The starting design was a 69-residue helical minibinder, set against a DUF6293 family protein from Halobacteria.

Target: MERMAVPDRVHVMPVGYENDRLVLPAIELGADRVVLLEPDAGDAGEYAETVRDRLTEAEIAHETVPCDVFDLYESIGTIAELVTAFDEADEEVFVNVASGSKVTAIAGAIACMATDATAYYVRAERYGEDADSVSEGVEAIYELPAYPIERPTREHVAVLAHVAEHEPVTKKRLIAFAEDETLPFIADYEGAGEKGKYRLLERHVVDPLSERGYVAVEDVGRTKRLSVTDSGRNTLRAFSYVLDGD

Starting binder: SEAEIILFEFKERLKKADNPSEAWEMIQEILPVIDEMKSDGDDDEDEELIDEYQDLLFEVLMKLFEVNQ

The two are predicted to dock like this:
């Protein structure tokens, strides 16, 4: 192969009360496109307009995506969904965790650890009272090395979504759902009898989700029923994007 | 409060954290505490404590970057 395509470099940047820590890294790191994360309603509009103008002047394509920058799990989900979409388009994704809010910084780092995107932090030359905004200039850019984290599998997210919609649910209904959706944990085990299906459900779904604190099991008479915990709902909000790949 | 005692213990633990695995574990432990406080109410004291926890999360994140350099 004598010719190789170089992937477009896409930067995801939450907007806050500053310009230099967004625009200067975009230029320095050779961004082909910038996705700005902006709240639906916010008082940072003046800063966002300035960032957009400076990106245009630098001939860097850009677009805006609304994001509730104060909701951690929604921010994780928004960023992870963007990263997944760009990765599927064979684009290299970078996430700025210095700009925006402390919530979006945390969310961006988590999303990058759960995907193939690269997180980076930007140290400004001046901060606070020594600057006209929260920061001015760029002193250094630091890449966060990849660090593996456990994220829920697609089939676990599918089960969580089903429990959240129908809770409290019986294990029998979960088995029926898994068979209807041909989920791997049960579809890959041809010929399992009724007791075998319950063991597969316990081993591959209920035990892991319960150990991570995503589901609760209650005894109602002689029947056990599953419901989603607050942690499970937050996990679903952050990782439901994995279901959209169908 | 219990959340204030837990916050102090996390701050002390952060001083000892020397590797990415420890920092990541702290993030996973802090998040449920924040979630619980948010679901319990709209008390002004809870909002200030939530903000302190978010500051702690940010400090943990910054330590993760420093450890990995």
């Amino acid at each position: 192969m004598e010719r190789m395509a170089v992937p477009d470099r896409v930067h995801v940047m939450p907007v806050g009360y500053e310009n230099d820590r967004l625009v200067l890294p975009a230029i320095e790191l050779g961004a082909d496109r910038v996705v700005l994360l902006e709240p639906d309603a916010g008082d940072a509009g003046e800063y966002a307009e300035t960032v957009r103008d400076r990106l245009t002047e630098a001939e860097i394509a850009h677009e805006t995506v609304p994001c509730d920058v104060f909701d951690l799990y929604e921010s994780i989900g928004t960023i992870a969904e963007l990263v997944t979409a760009f990765d599927e388009a064979d684009e290299e994704v970078f996430v700025n965790v210095a700009s925006g809010s402390k919530v979006t910084a945390i969310a961006g780092a988590i999303a990058c650890m759960a995907t193939d995107a690269t997180a980076y932090y930007v140290r400004a030359e001046r901060y606070g009272e020594d600057a006209d905004s929260v920061s001015e200039g760029v002193e250094a850019i630091y890449e966060l090395p990849a660090y593996p984290i456990e994220r829920p599998t697609r089939e676990h997210v599918a089960v969580l979504a089903h429990v959240a919609e129908h809770e409290p649910v019986t294990k029998k209904r979960l088995i029926a759902f898994a068979e209807d959706e041909t989920l791997p944990f049960i579809a890959d085990y041809e010929g399992a009898g009724e007791k075998g299906k319950y063991r597969l459900l316990e081993r591959h779904v209920v035990d892991p989700l319960s150990e991570r604190g995503y589901v609760a099991v209650e005894d109602v008479g002689r029947t056990k029923r599953l419901s989603v915990t607050d942690s499970g709902r937050n996990t679903l909000r952050a990782f439901s994007y994995v279901l959209d790949g169908d | 409060s219990e959340a204030e005692i837990i916050l102090f213990e996390f701050k002390e633990r952060l001083k000892k954290a020397d590797n990415p695995s420890e920092a990541w574990e702290m993030i996973q432990e802090i998040l449920p505490v924040i979630d619980e406080m948010k679901s319990d109410g709209d008390d002004d004291e809870d909002e200030e404590l939530i903000d302190e926890y978010q500051d702690l999360l940010f400090e943990v994140l910054m330590k993760l970057f420093e450890v990995n350099q």

The binder sat on its second and third helices. On helix 2, W24 lay against target I110, M113, Y147 and I149, and D35 hydrogen-bonded to target Y73 and N234. Helix 3 laid L57, F58, L61 and F65 across a mostly hydrophobic target surface, while D51 and D55 formed salt bridges with target K102. All structures and binding effects here are computed predictions, not measurements.

## Mutant 1: W24Y + Q28F + I34V

This mutant was predicted to bind more tightly and became the working design. Binder Q28 had made no lasting contact, whereas F28 reached target M113 and I149. The smaller Y24 kept M113 and Y147 but gave up I110 and I149, and V34 stayed off the interface. The two rings plausibly shared this hydrophobic patch well, though no edit was tested alone.

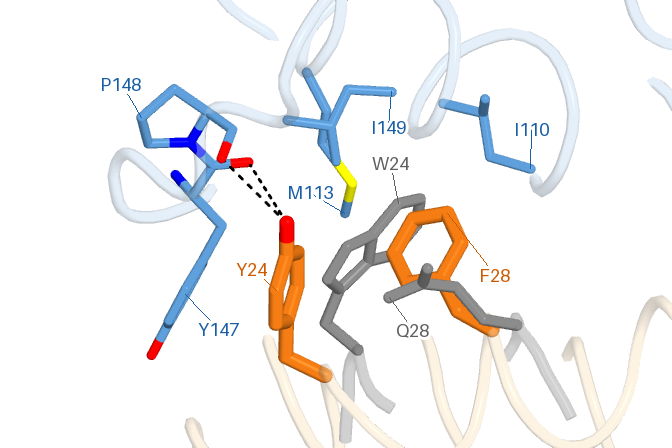
W24Y and Q28F near target I110, M113, Y147 and I149, with old side chains gray, new ones orange and target residues blue. Dashes in these pictures mark polar contacts in a single prediction; the text follows the consensus of the predictions, so the two can differ.

## Mutant 2: F28D + D55L + Q69S

The mutant ranked far lower and could not be placed reliably on the target. Binder F28 had covered target M113 and I149, where a carboxylate would be hard to bury. D55L also removed the charge paired with target K102, while Q69 had only grazed target Y142.

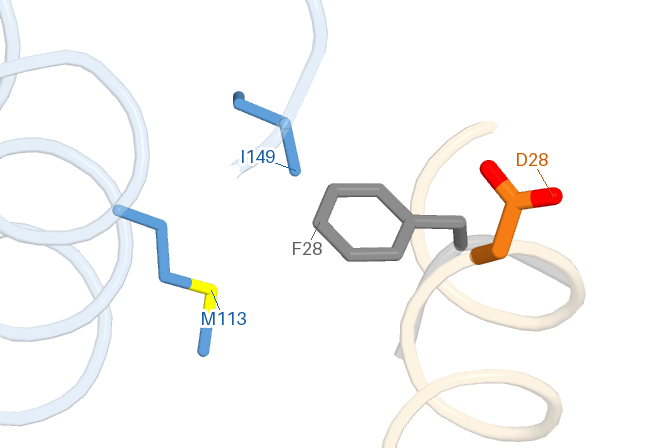
F28D near target M113 and I149, laid onto the earlier design's pose.

## Mutant 3: P20I + E36Y + L57W

Predicted affinity fell sharply, with no dependable binding mode. Of these binder residues, only L57 had held a consistent contact, with target I106. Tryptophan may have been too bulky there, but the other edits could have contributed.

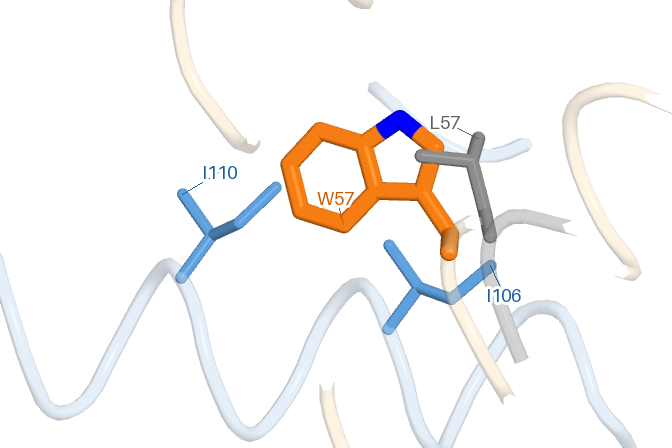
L57W beside target I106 and I110.

## Mutant 4: D35L + M62Q + F65W

The modelled interaction got much weaker, and the pose became uncertain. Binder D35 could no longer hydrogen-bond to target Y73 and N234, and a polar amide replaced M62 beside target Y121. F65, already surrounded by target residues including V97, Y121 and L144, grew larger. Any of these could have hurt.

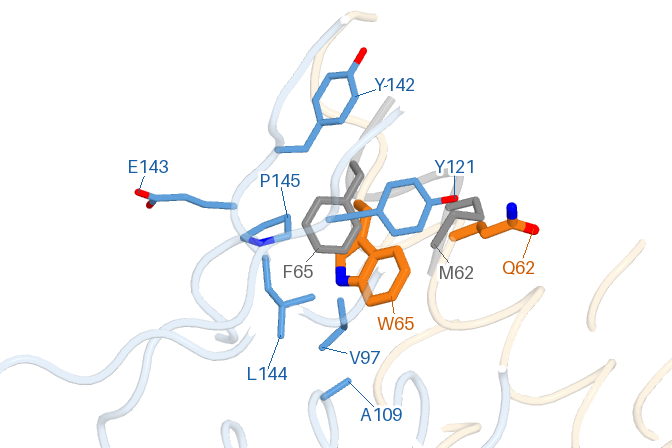
F65W and M62Q near target V97, Y121, Y142 and L144.

## Mutant 5: Q54W

Predicted affinity increased greatly, and Q54W was carried forward. On helix 3, glutamine had only skimmed target V103 and I106. Tryptophan nestled against both, along with target L72 and K102. Its broad ring probably filled an underused hydrophobic site, outweighing the contacts lost elsewhere.

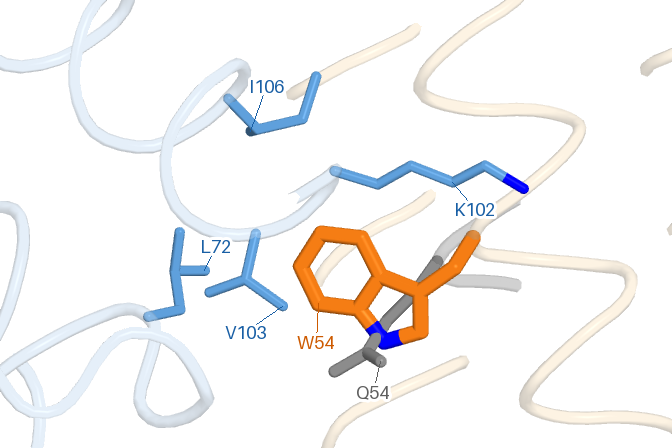
Q54W among target L72, K102, V103 and I106.

## Mutant 6: L31F

L31F was expected to hurt badly. The ring kept leucine's contact with target L72 and added Y73, but farther along helix 2, binder P20 and Y24 lost target P145. The extra bulk may have shifted the helix, so touching more locally did not mean a better fit.

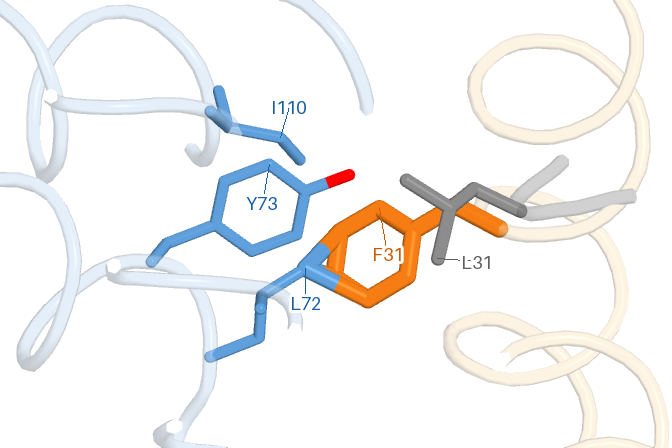
L31F beside target L72, Y73 and I110.

## Mutant 7: S21K

The ranking stayed about level, and the edit was not kept. Binder S21 had brushed target Y147, and lysine lay more fully against it, apparently too near the rim to matter.

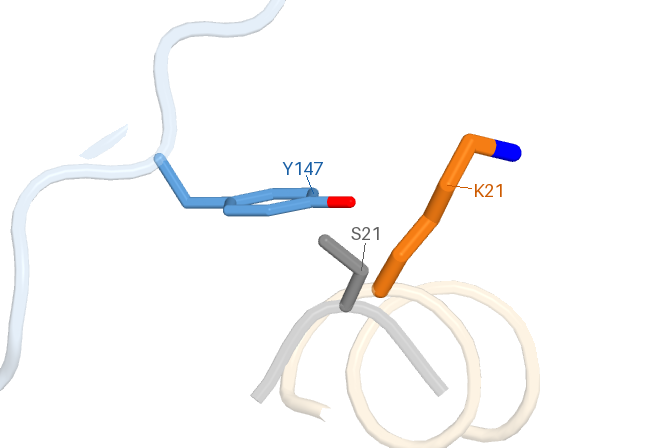
S21K beside target Y147.

## Mutant 8: D55P + L57Q + L64F

This combination was predicted to bind far more weakly, and its placement was unreliable. Proline removed the salt bridge to target K102 and may have distorted helix 3. Glutamine made the binder polar opposite target I106, while L64 had only lightly touched target L144 and P145.

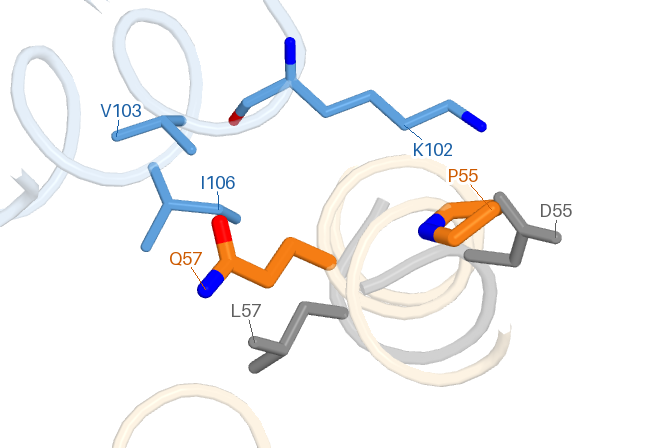
L57Q and D55P near target K102, V103 and I106, laid onto the earlier design's pose.

## Mutant 9: L31I + F65I

The modelled interaction got stronger, making this the working design. Binder I31 still met target L72. I65 kept target Y121 and Y142 but lost L144, and binder F58 gained Y121. Compact side chains may have let the helices settle better, though the contacts did not clearly explain the gain.

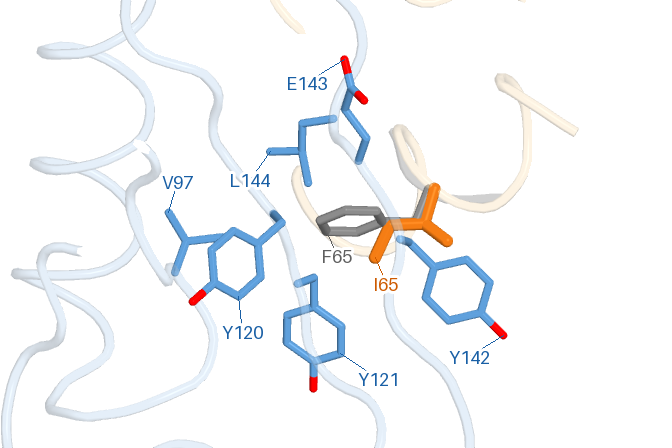
F65I near target Y121, Y142 and L144.

## Mutant 10: F58H + V60S + M62L

Predicted affinity hardly moved, so the working design stood. Binder F58 had touched target K102, A105 and Y121, while histidine kept only K102. L62 took over methionine's contact with Y121, and position 60 remained off the interface. New contacts elsewhere, such as binder I27 with target I106, may have offset the losses.

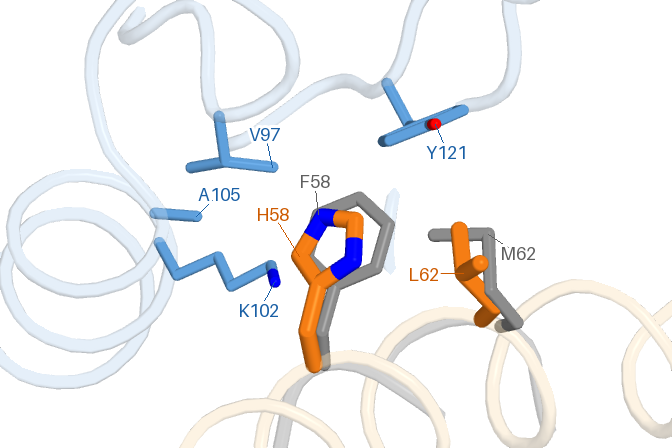
F58H and M62L near target K102, A105 and Y121.

## Mutant 11: S21K

On the updated working design, S21K again made no appreciable predicted difference and was left out. Lysine once more improved on serine's faint contact with target Y147, without evident benefit.

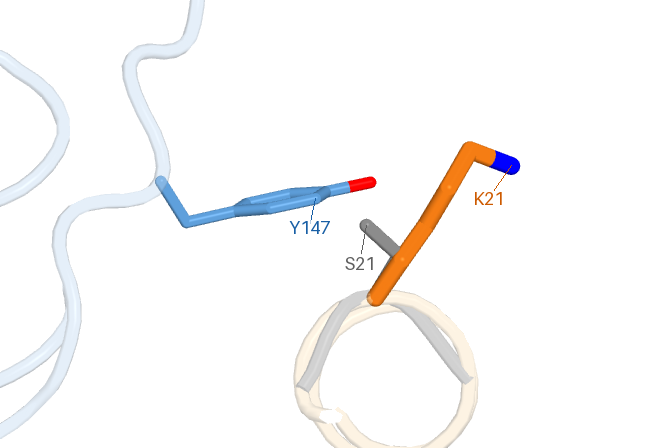
S21K next to target Y147.

## Mutant 12: F28R + D55K + L61D

The mutant ranked much lower, with no trustworthy pose. Charges replaced binder F28, which had covered target I110, M113, Y147 and I149, and L61, which had rested on target A105 and I106. D55K also put a positive charge opposite target K102. Both charge burial and repulsion were plausible causes.

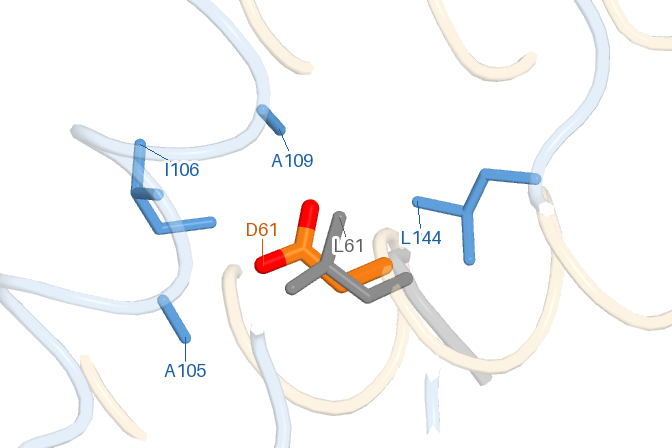
L61D near target A105, I106, A109 and L144, laid onto the earlier design's pose.

## Mutant 13: F58H + M62L + L64V + E66D

These edits were predicted to tighten binding, and all were carried forward. Binder H58 gave up phenylalanine's contact with target A105 but kept K102 and Y121, now hydrogen-bonding to the tyrosine. L62 and V64 preserved contacts with target Y121 and P145, respectively, and D66 newly grazed target R123. F58H + M62L had shown neither a gain nor that hydrogen bond alongside V60S, so any benefit seemed to depend on the neighbouring residues.

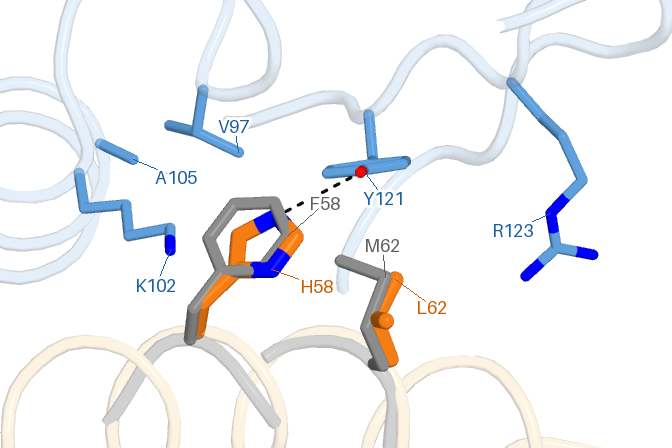
F58H and M62L near target K102, A105, Y121 and R123.

## Mutant 14: L57Y + L62M

Predicted affinity decreased steeply. Binder Y57 still touched target I106 and M62 still touched Y121, but binder W54 lost I106 and L61 lost A105. Since methionine had served at 62 earlier, crowding by the tyrosine was the likelier cause, consistent with the mutant containing L57W.

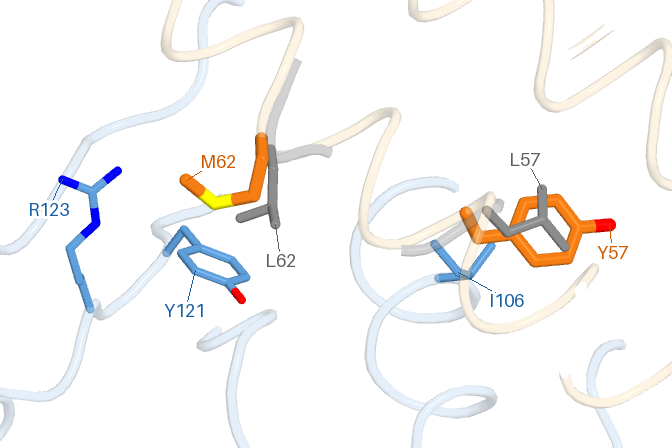
L62M and L57Y near target I106, Y121 and R123.

## Mutant 15: I27L + N68W

The modelled interaction was essentially unchanged, and neither edit was kept. Binder position 27 traded target I110 for glancing contacts with I106 and M113. In the binder's terminal loop, tryptophan reached only target P145, as asparagine had.

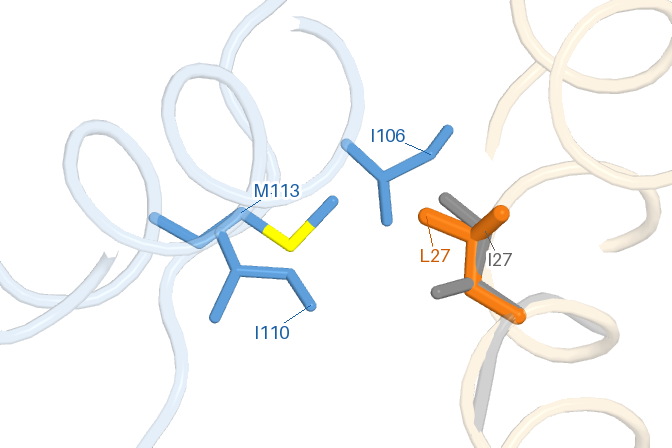
I27L near target I106, I110 and M113.

## Mutant 16: D35F + L61F + L62I

This mutant was predicted to bind more weakly. Binder F61 spread beyond target A105 and I106 to V97, A109, Y121 and L144, while I62 stayed on Y121. F35 added target L72 but lost the hydrogen bond to Y73, and binder H58 lost its bond to Y121. The added hydrophobic contact apparently did not compensate.

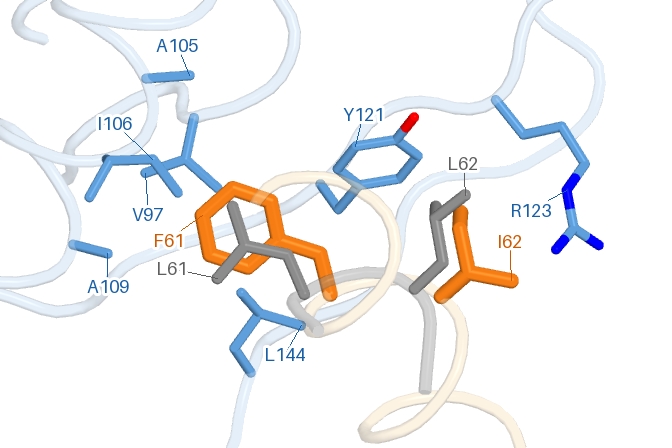
L61F and L62I near target V97, A105, I106, A109, Y121 and L144.

## Mutant 17: D35E + D55G

The mutant ranked about the same and was not adopted. Binder E35 stayed against target Y73 without aspartate's hydrogen bond, and G55 lost the salt bridge to target K102. Neither interaction therefore looked essential, suggesting that their loss alone did not explain the earlier drops.

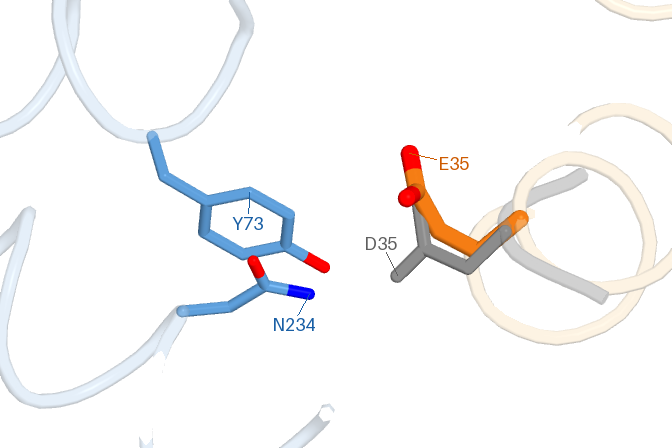
D35E near target Y73 and N234.

## Mutant 18: Y24W + M26I + H58S

The modelled interaction got weaker, leaving the working design in place. Binder W24 gained target A109 and L144 but lost P145, including tyrosine's hydrogen bond to its backbone. S58 lost target Y121 and only skimmed K102, while position 26 stayed off the interface. The changes at 24 and 58 were both plausible costs.

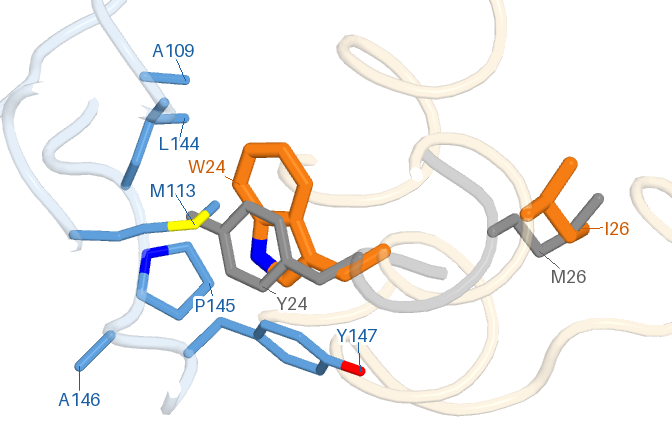
Y24W and M26I, with target A109, M113, L144, P145 and Y147.

## The final design

Mutant 13 was the best overall, with a confidently modelled interface and much higher predicted affinity than the start. It carried W24Y + Q28F + L31I + I34V + Q54W + F58H + M62L + L64V + F65I + E66D.

Final binder: SEAEIILFEFKERLKKADNPSEAYEMIFEIIPVVDEMKSDGDDDEDEELIDEYWDLLHEVLLKVIDVNQ

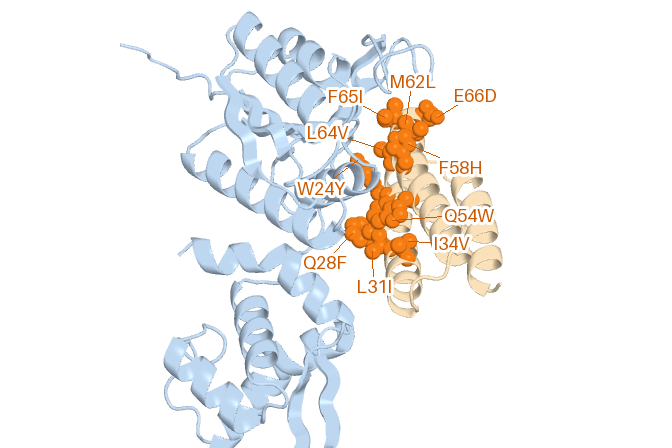
The final complex, with the target pale blue, the binder pale orange and side chains that differ from the start as orange spheres.

## What this target wants

The predictions favored hydrophobic side chains sized to each site. The clearest case was tryptophan at binder 54, against target L72, K102, V103 and I106. With evidence only from combined edits, they also favored phenylalanine at binder 28 over target I110, M113 and I149, and tyrosine at 24 and histidine at 58, hydrogen-bonding to the target's P145 backbone and Y121, respectively.

Elsewhere, the best design used medium aliphatic residues: binder I31 against target L72, L57 and L61 along target A105 and I106, and L62 and I65 against target Y121. Binder positions 21, 35, 55 and 68 tolerated some change.

The predictions argued against phenylalanine at binder 31 and, less directly, against aromatics at 57 or 61, tryptophan at 65, charges at 28 or 61, and proline within helix 3.